Designing a nanobody against bovine sperm acrosome membrane-associated protein 4

The target is sperm acrosome membrane-associated protein 4 from Bos taurus, or possibly one domain of it.

Target sequence: VKDCVFCELTDSTSCPGTSMRCGDDEDCFTGHGVAPGVGPIINKGCVHATSCGHEEPINYMGVTYSLTTNCCTGHMCN

Starting nanobody: QVQLQESGGGLVQPGGSLRLSCAASGYTISERAMNWVRQAPGEGREWVSGIAGGGGRTYYADSVKGRFTIARDNVKNTLYLLMDSLKSDDTAVYYCARQALYYRSGREYDYWGQGTQVTVSS

Computed backbone of the complex, before any changes:
Amino acid sequence: VKDCVFCELTDSTSCPGTSMRCGDDEDCFTGHGVAPGVGPIINKGCVHATSCGHEEPINYMGVTYSLTTNCCTGHMCN
Amino acid sequence: QVQLQESGGGLVQPGGSLRLSCAASGYTISERAMNWVRQAPGEGREWVSGIAGGGGRTYYADSVKGRFTIARDNVKNTLYLLMDSLKSDDTAVYYCARQALYYRSGREYDYWGQGTQVTVSS
């Protein structure tokens, strides 16, 4: 059983989060979202390993960001 | 079994006020970011306001800033939108929607209510 840091999408400069339990086919991730003219967003959690490295649009509080998911494989590595 | 149910819409004159409610069940409303989104006839969705999970920082579209207030009541597990100084342009179906977790859904909102109609006309 692998644990990862979890935090919901935020535009704060930090994302301290809590521990969440992840499935055997999941990795820890940190998501980094950018959009023109606004500061970045960040989130953390577990994602199915096949989703790592993906970039996708996500709306947060009225702004569409390009969110990139970066994965790591260790306990609480994110 | 997450459910969101809006209420409080109606017909109101320009300059009037309404309070919309969104009762949440199946989760604790303060744990997740929540949004109000509206859709006028023949138009796409327009994000109106949001409130972050946890500490509850609030956000507003420029078109409603200063007139609308988002709030939540954690005891009643209910989200509110207080609408003042209503204009004909505010006429729409208003939905509450829960911010999706990126890793779980791939969509910006994972649950929606059925919507409540707000009509502003003289």

Numbering runs sequentially along each chain, without an antibody scheme. No experimental measurements are involved: the structures and binding effects are all computed predictions.

The site is built mainly from strands and loops. The target offers an acidic loop carrying Glu8 and Asp11, a hydrophobic surface around Phe6 and Phe29, and a strand that runs through Asn59 and Tyr60 into a loop at Met61.

In the starting binder, the backbone of Ala33 in CDR1 hydrogen-bonds to target Glu8. In CDR2, Arg57 forms a salt bridge and Tyr59 a hydrogen bond with target Asp11, while framework Trp47 rests against target Met61 and Gly62. CDR3 lays Leu101, Tyr102 and Tyr103 on the hydrophobic surface and meets target Asn59 through Gln99 and Glu108. Each mutant alters the running best binder, initially this one, and is compared with it.

1. Taken on its own, serine in place of Gly55 is predicted to be about neutral for binding. Neither residue makes a lasting contact with the target from this CDR2 position, so the added hydroxyl seems to have little to do. Gly55 stays.

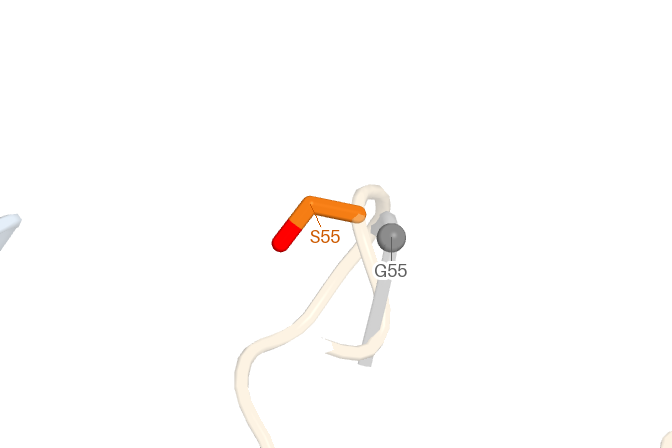
Serine in place of Gly55, with no target residue near enough to draw; close-ups show old side chains in gray, new ones in orange and target residues in blue. The close-ups each come from a single predicted structure, whose polar contacts are dashed; only those that persist from model to model count as bonds in the text.

2. The computed verdict on alanine in place of Asn35, valine in place of Ala52 and lysine in place of Gly106 is that binding holds steady. Val52 fits more closely against target Tyr60 and Met61, while the other two positions give up marginal contacts. The effects may be small or may cancel, and the changes are not kept.

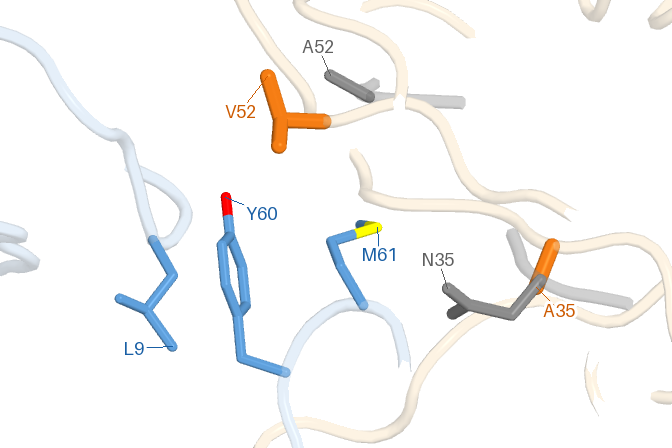
Valine in place of Ala52 and alanine in place of Asn35, with target Leu9, Tyr60 and Met61.

3. With phenylalanine in place of Tyr102, tyrosine in place of Arg104 and aspartate in place of Glu108, predicted affinity goes down sharply. These CDR3 changes remove the hydroxyl that bonded to target Thr69 and shorten the side chain lying against target Asn59. The mutant cannot be placed reliably on the target, so the cause remains open, and it is discarded.

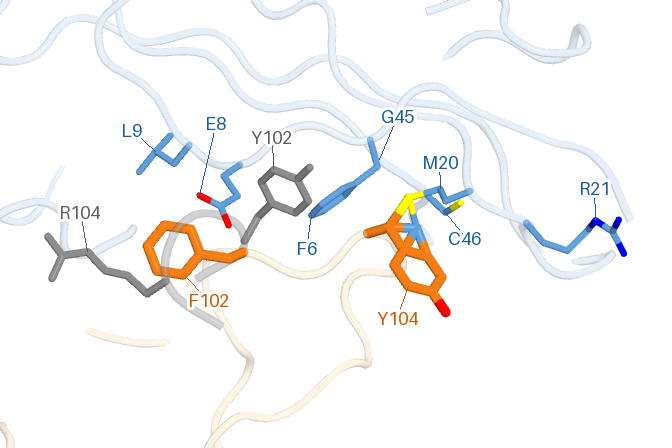
Phenylalanine in place of Tyr102 and tyrosine in place of Arg104, with the old binder overlaid on the new pose near target Phe6, Glu8 and Met20.

4. The mutant with histidine in place of Arg32, leucine in place of Asn35 and phenylalanine in place of Tyr103, modelled against the target, shows a loss in affinity. The two CDR1 residues only grazed the target, whereas Tyr103 lay against target Phe6, Met20, Phe29 and Cys46. Without a trustworthy new pose, no single change can be blamed. All are dropped.

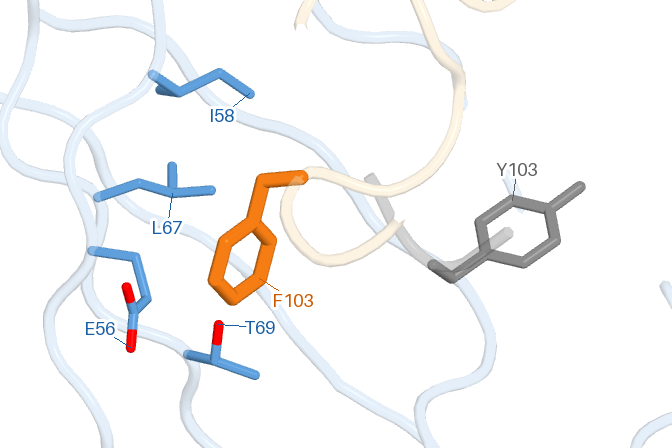
Phenylalanine in place of Tyr103, with the old binder overlaid on the new pose near target Glu56, Ile58, Leu67 and Thr69.

5. With isoleucine in place of Leu101, valine in place of Tyr103 and tryptophan in place of Tyr109, the binder's predicted hold is essentially unchanged. Ile101 stays on target Phe6, Val103 moves to target Glu56 and Ile58, and Trp109, like the tyrosine, only brushes target Asn59. CDR3 seems to have more than one comparable way to settle here. The starting design remains the running best.

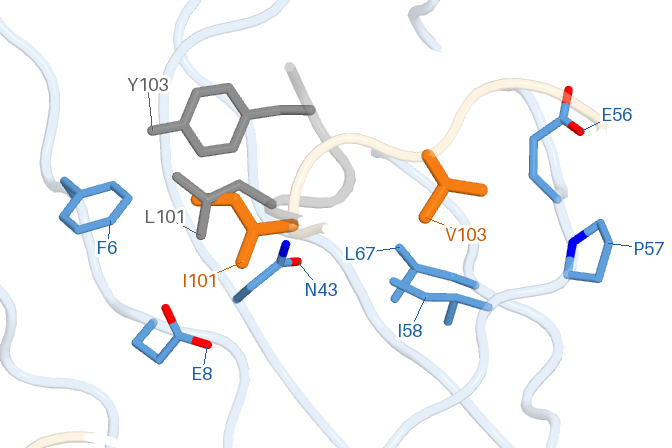
Valine in place of Tyr103 and isoleucine in place of Leu101, with target Phe6, Asn43, Glu56 and Ile58.

6. What tryptophan in place of Tyr59 does to predicted binding is probably to weaken it. The tyrosine both bonded to target Asp11 and leaned on target Met61. A larger ring with no hydroxyl may be unable to do both, though the new pose is too uncertain to show this. Tyr59 stays.

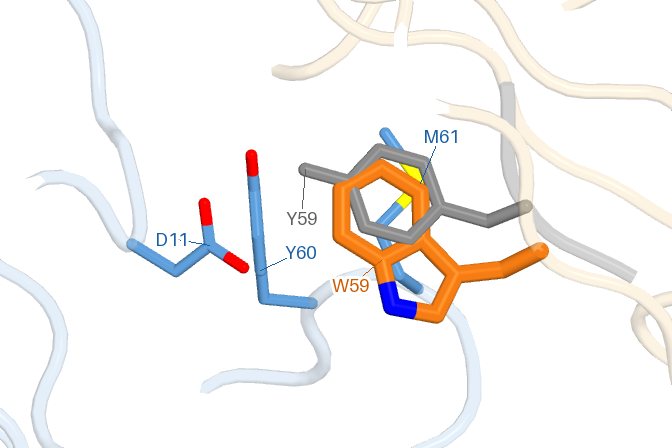
Tryptophan in place of Tyr59, with target Asp11, Tyr60 and Met61.

7. Taken on its own, serine in place of Glu108 is predicted to favor binding strongly. Glutamate merely rested against target Asn59; serine keeps that contact and adds a hydrogen bond to its backbone. Binder Gln99 also gains contact with target Leu9. A short polar side chain plausibly fits this strand better, and shedding a negative charge may help near an acidic site. This mutant becomes the running best.

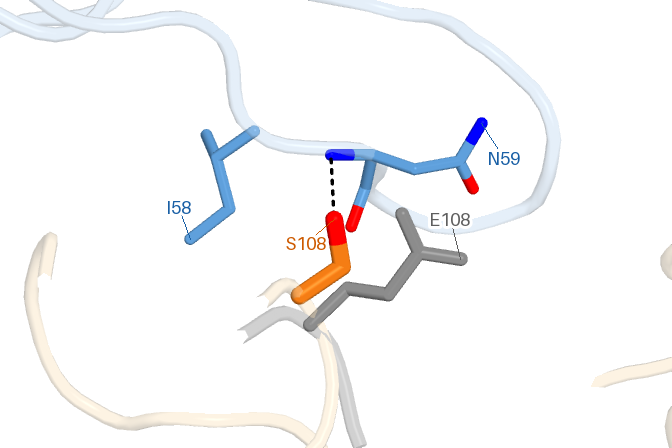
Serine in place of Glu108, with target Ile58 and Asn59.

8. For valine in place of Ala33, lysine in place of Arg57 and arginine in place of Tyr103, the computed verdict is that binding worsens. Val33 adds packing and Arg103 pairs with target Glu26, but Lys57 fails to keep the salt bridge to target Asp11, and binder Ser108 loses its bond to the target backbone. The losses may outweigh the gains, and the mutant is set aside.

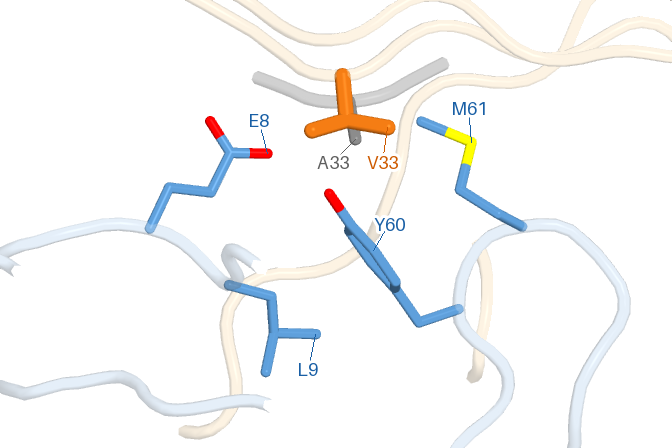
Valine in place of Ala33, with target Glu8, Leu9, Tyr60 and Met61.

9. With serine in place of Ala52 and arginine in place of Gly54, predicted affinity goes up slightly. Ser52 remains at the fringe of target Tyr60 and Met61 and now also skims Glu8. Arg54 reaches target Pro16, where glycine had no stable contact. A slightly wider CDR2 footprint may explain the gain, and both changes are carried forward.

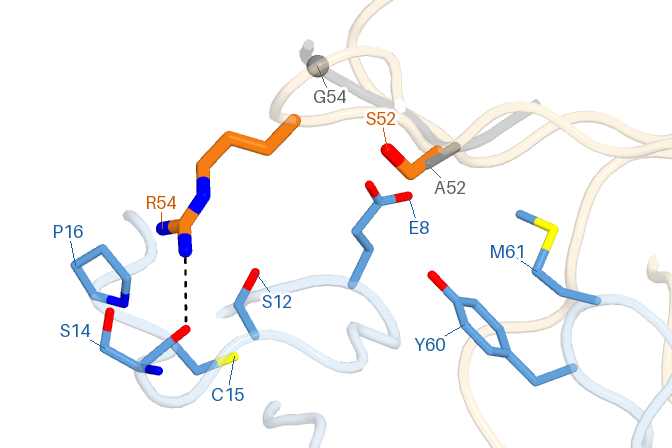
Serine in place of Ala52 and arginine in place of Gly54, with target Glu8, Pro16, Tyr60 and Met61.

10. The mutant with tyrosine in place of Leu101, modelled against the target, shows no real change in affinity. The ring spreads over target Phe6, Met20 and Phe29 and bonds to the backbone of target Cys46. However, leucine's contacts with target Glu8 and Asn43 disappear, and binder Tyr102 leaves target Phe29. This looks like an even exchange, and it is not adopted.

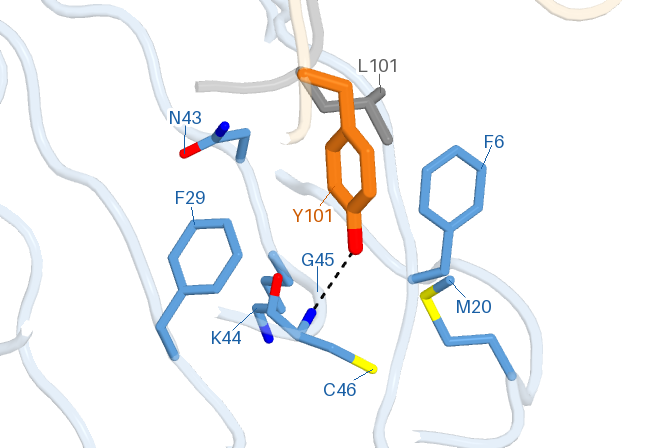
Tyrosine in place of Leu101, with target Phe6, Met20, Phe29 and Cys46.

11. With lysine in place of Arg57 and glutamine in place of Ser108, the binder's predicted hold is weaker. Gln108 preserves the bond to the backbone of target Asn59, but lysine again loses the salt bridge to target Asp11. Arginine's longer reach and forked guanidinium may matter beyond its charge, although glutamine's bulk could also contribute. Neither change is kept.

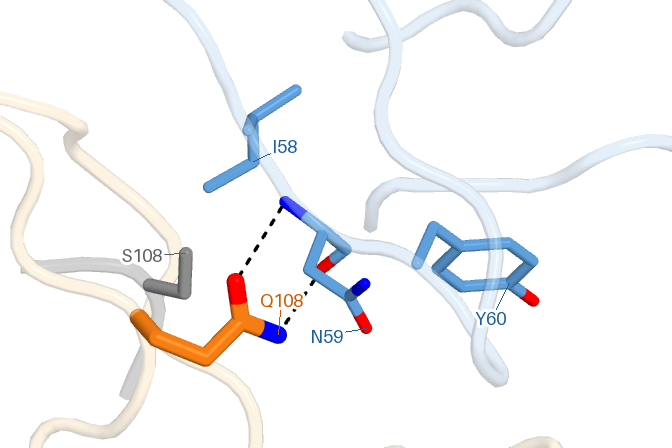
Glutamine in place of Ser108, with target Ile58, Asn59 and Tyr60.

12. What alanine in place of Ser52 and glutamate in place of Ser108 do to predicted binding is weaken it. Both restore starting residues. The pose shifts, and position 108 no longer bonds to the backbone of target Asn59. This agrees with mutant 7, though position 52 may share in the loss. Both serines stay.

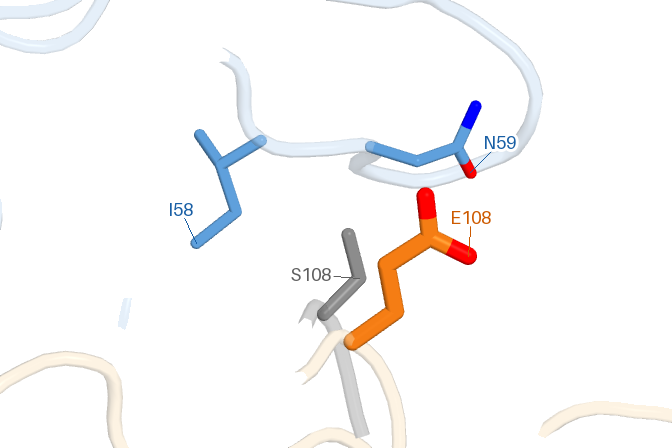
Glutamate in place of Ser108, with target Ile58 and Asn59.

13. Taken together, isoleucine in place of Tyr59 and glycine in place of Tyr103 are predicted to disfavor binding strongly. Ile59 still meets target Met61, but its side chain cannot hydrogen-bond to target Asp11. Gly103 gives up the packing that tyrosine makes along target Glu56 to Ile58 in the running best, and the pose shifts. Either loss could matter, as could a more flexible CDR3. The mutant is discarded.

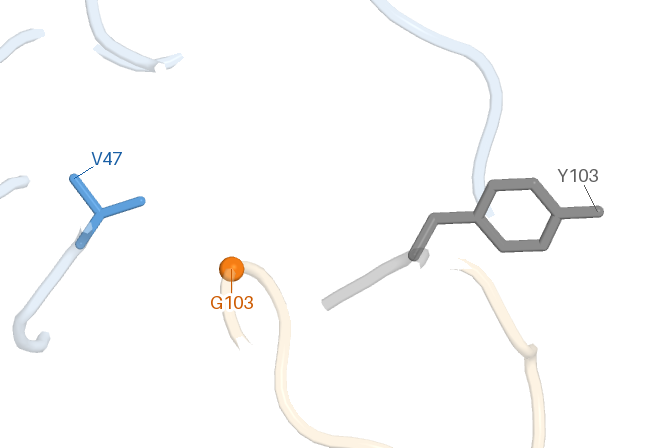
Glycine in place of Tyr103, with the old binder overlaid on the new pose near target Val47.

14. The computed verdict on tyrosine in place of Arg32, asparagine in place of Gln99 and phenylalanine in place of Tyr102 is much weaker binding. Tyr32 finds target Phe6, and Phe102 packs broadly. The shorter Asn99 keeps its bond to the backbone of target Asn59 but no longer reaches target Leu9 or Tyr60, and binder Leu101 loses target Glu8 and Asn43. The added aromatic contact apparently does not compensate, so the running best stands.

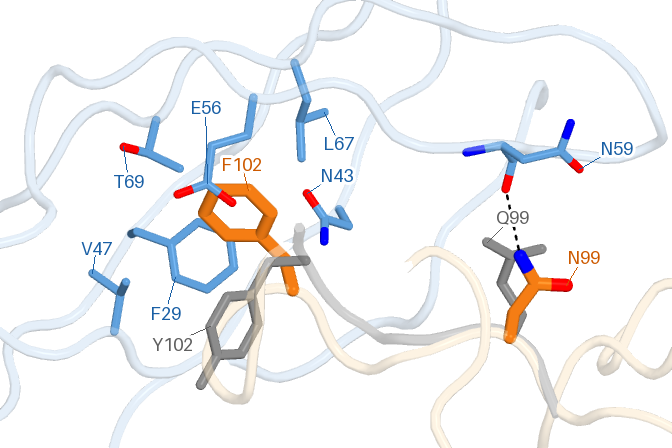
Phenylalanine in place of Tyr102 and asparagine in place of Gln99, with target Phe29, Val47, Asn59 and Leu67.

15. With valine in place of Ala33, valine in place of Leu101 and glycine in place of Arg104, predicted affinity goes up. Val33 keeps its backbone bond to target Glu8 and nestles against that residue and target Tyr60. Val101 still covers target Phe6 and Glu8, though the bond to target Asn43 goes. Where Arg104 had no stable contact, Gly104 bonds through its backbone to target Glu56, perhaps because glycine lets the loop turn more freely. Credit belongs to the set, which is carried forward.

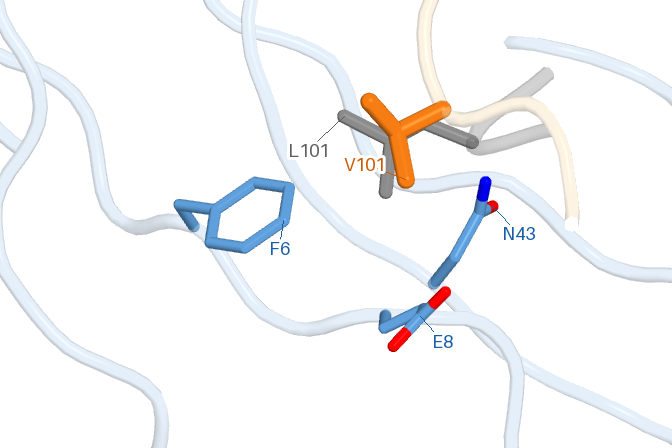
Valine in place of Leu101, with target Phe6, Glu8 and Asn43.

16. The mutant with methionine in place of Gln99 and histidine in place of Gly106, modelled against the target, shows a large loss in affinity. Methionine lacks the amide that bonded to the backbone of target Asn59, and histidine adds bulk near target Glu56. These are only possible causes, since no dependable pose emerges. Both changes are dropped.

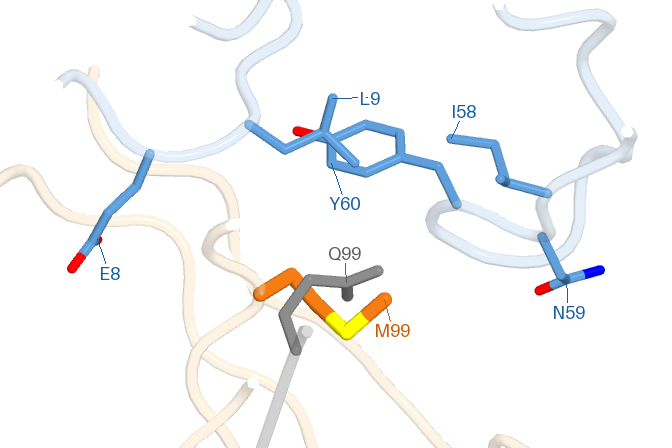
Methionine in place of Gln99, with target Leu9, Asn59 and Tyr60.

17. With asparagine in place of Val33, isoleucine in place of Gly50 and tryptophan in place of Ser108, the binder's predicted hold is far weaker. Large side chains replace small ones beside target Met61 and Asn59, and a polar group replaces the valine against target Tyr60. Crowding is plausible, but the pose is too uncertain to confirm it. The running best is retained.

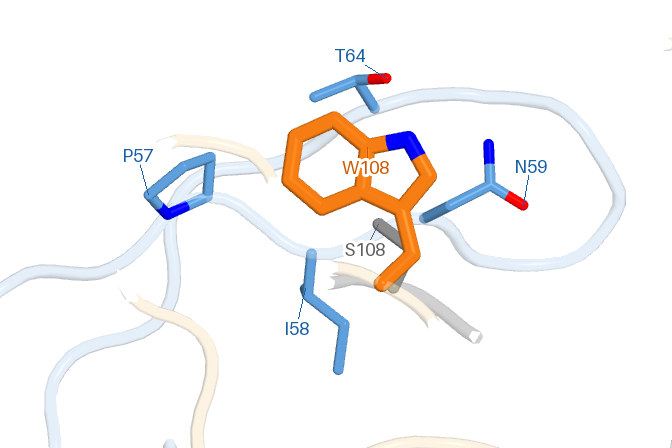
Tryptophan in place of Ser108, with target Pro57, Ile58, Asn59 and Thr64.

18. What alanine in place of Val33 and glutamine in place of Ser108 do to predicted binding is weaken it. Gln108 bonds to the target backbone at both Pro57 and Asn59, but Ala33 loses valine's packing, and binder Gly104 and Tyr109 lose their bonds to target Glu56 and Asn59, respectively. The longer side chain may make its bonds at its neighbors' expense. Neither change is kept.

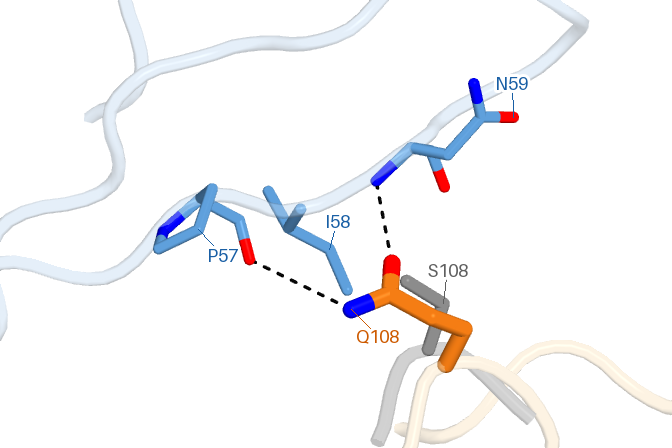
Glutamine in place of Ser108, with target Pro57, Ile58 and Asn59.

The best design overall is mutant 15, which differs from the start by Val33, Ser52, Arg54, Val101, Gly104 and Ser108. It is predicted to bind far better than the starting nanobody, with moderate confidence in the modelled interface.

Final nanobody: QVQLQESGGGLVQPGGSLRLSCAASGYTISERVMNWVRQAPGEGREWVSGISGRGGRTYYADSVKGRFTIARDNVKNTLYLLMDSLKSDDTAVYYCARQAVYYGSGRSYDYWGQGTQVTVSS

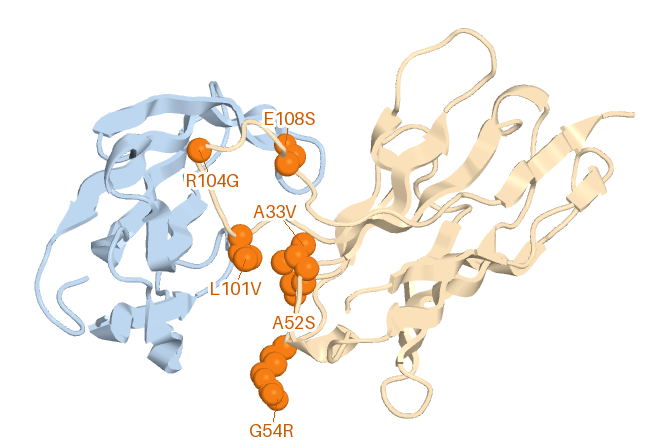
The final complex, with the target in pale blue, the binder in pale orange and the side chains that differ from the start as orange spheres.

The predictions favor a binder that hydrogen-bonds to the target backbone at Asn59. The clearest evidence is for a small, neutral serine at binder position 108, the only gain traced to a single change. Glutamine at binder position 99 appears useful too, reaching both that backbone and target Leu9.

At the target's acidic loop, the favored binder meets Asp11 with Arg57 and Tyr59, and Glu8 with Arg32 and the backbone of Val33. Binder Trp47 and Tyr59 cover target Met61, while Val101 and Tyr103 serve the hydrophobic surface. Position 101 seems to accept hydrophobic side chains of several sizes, and glycine at 104 accompanies a backbone bond to target Glu56.

In the binder, the predictions argue against glutamate at 108 and probably tryptophan at 59. On the less direct evidence of combined changes, they also discourage aspartate or bulky residues at 108, lysine at 57, and replacing Gln99 or Tyr102. They favor preserving the polar anchors over simply adding contact surface.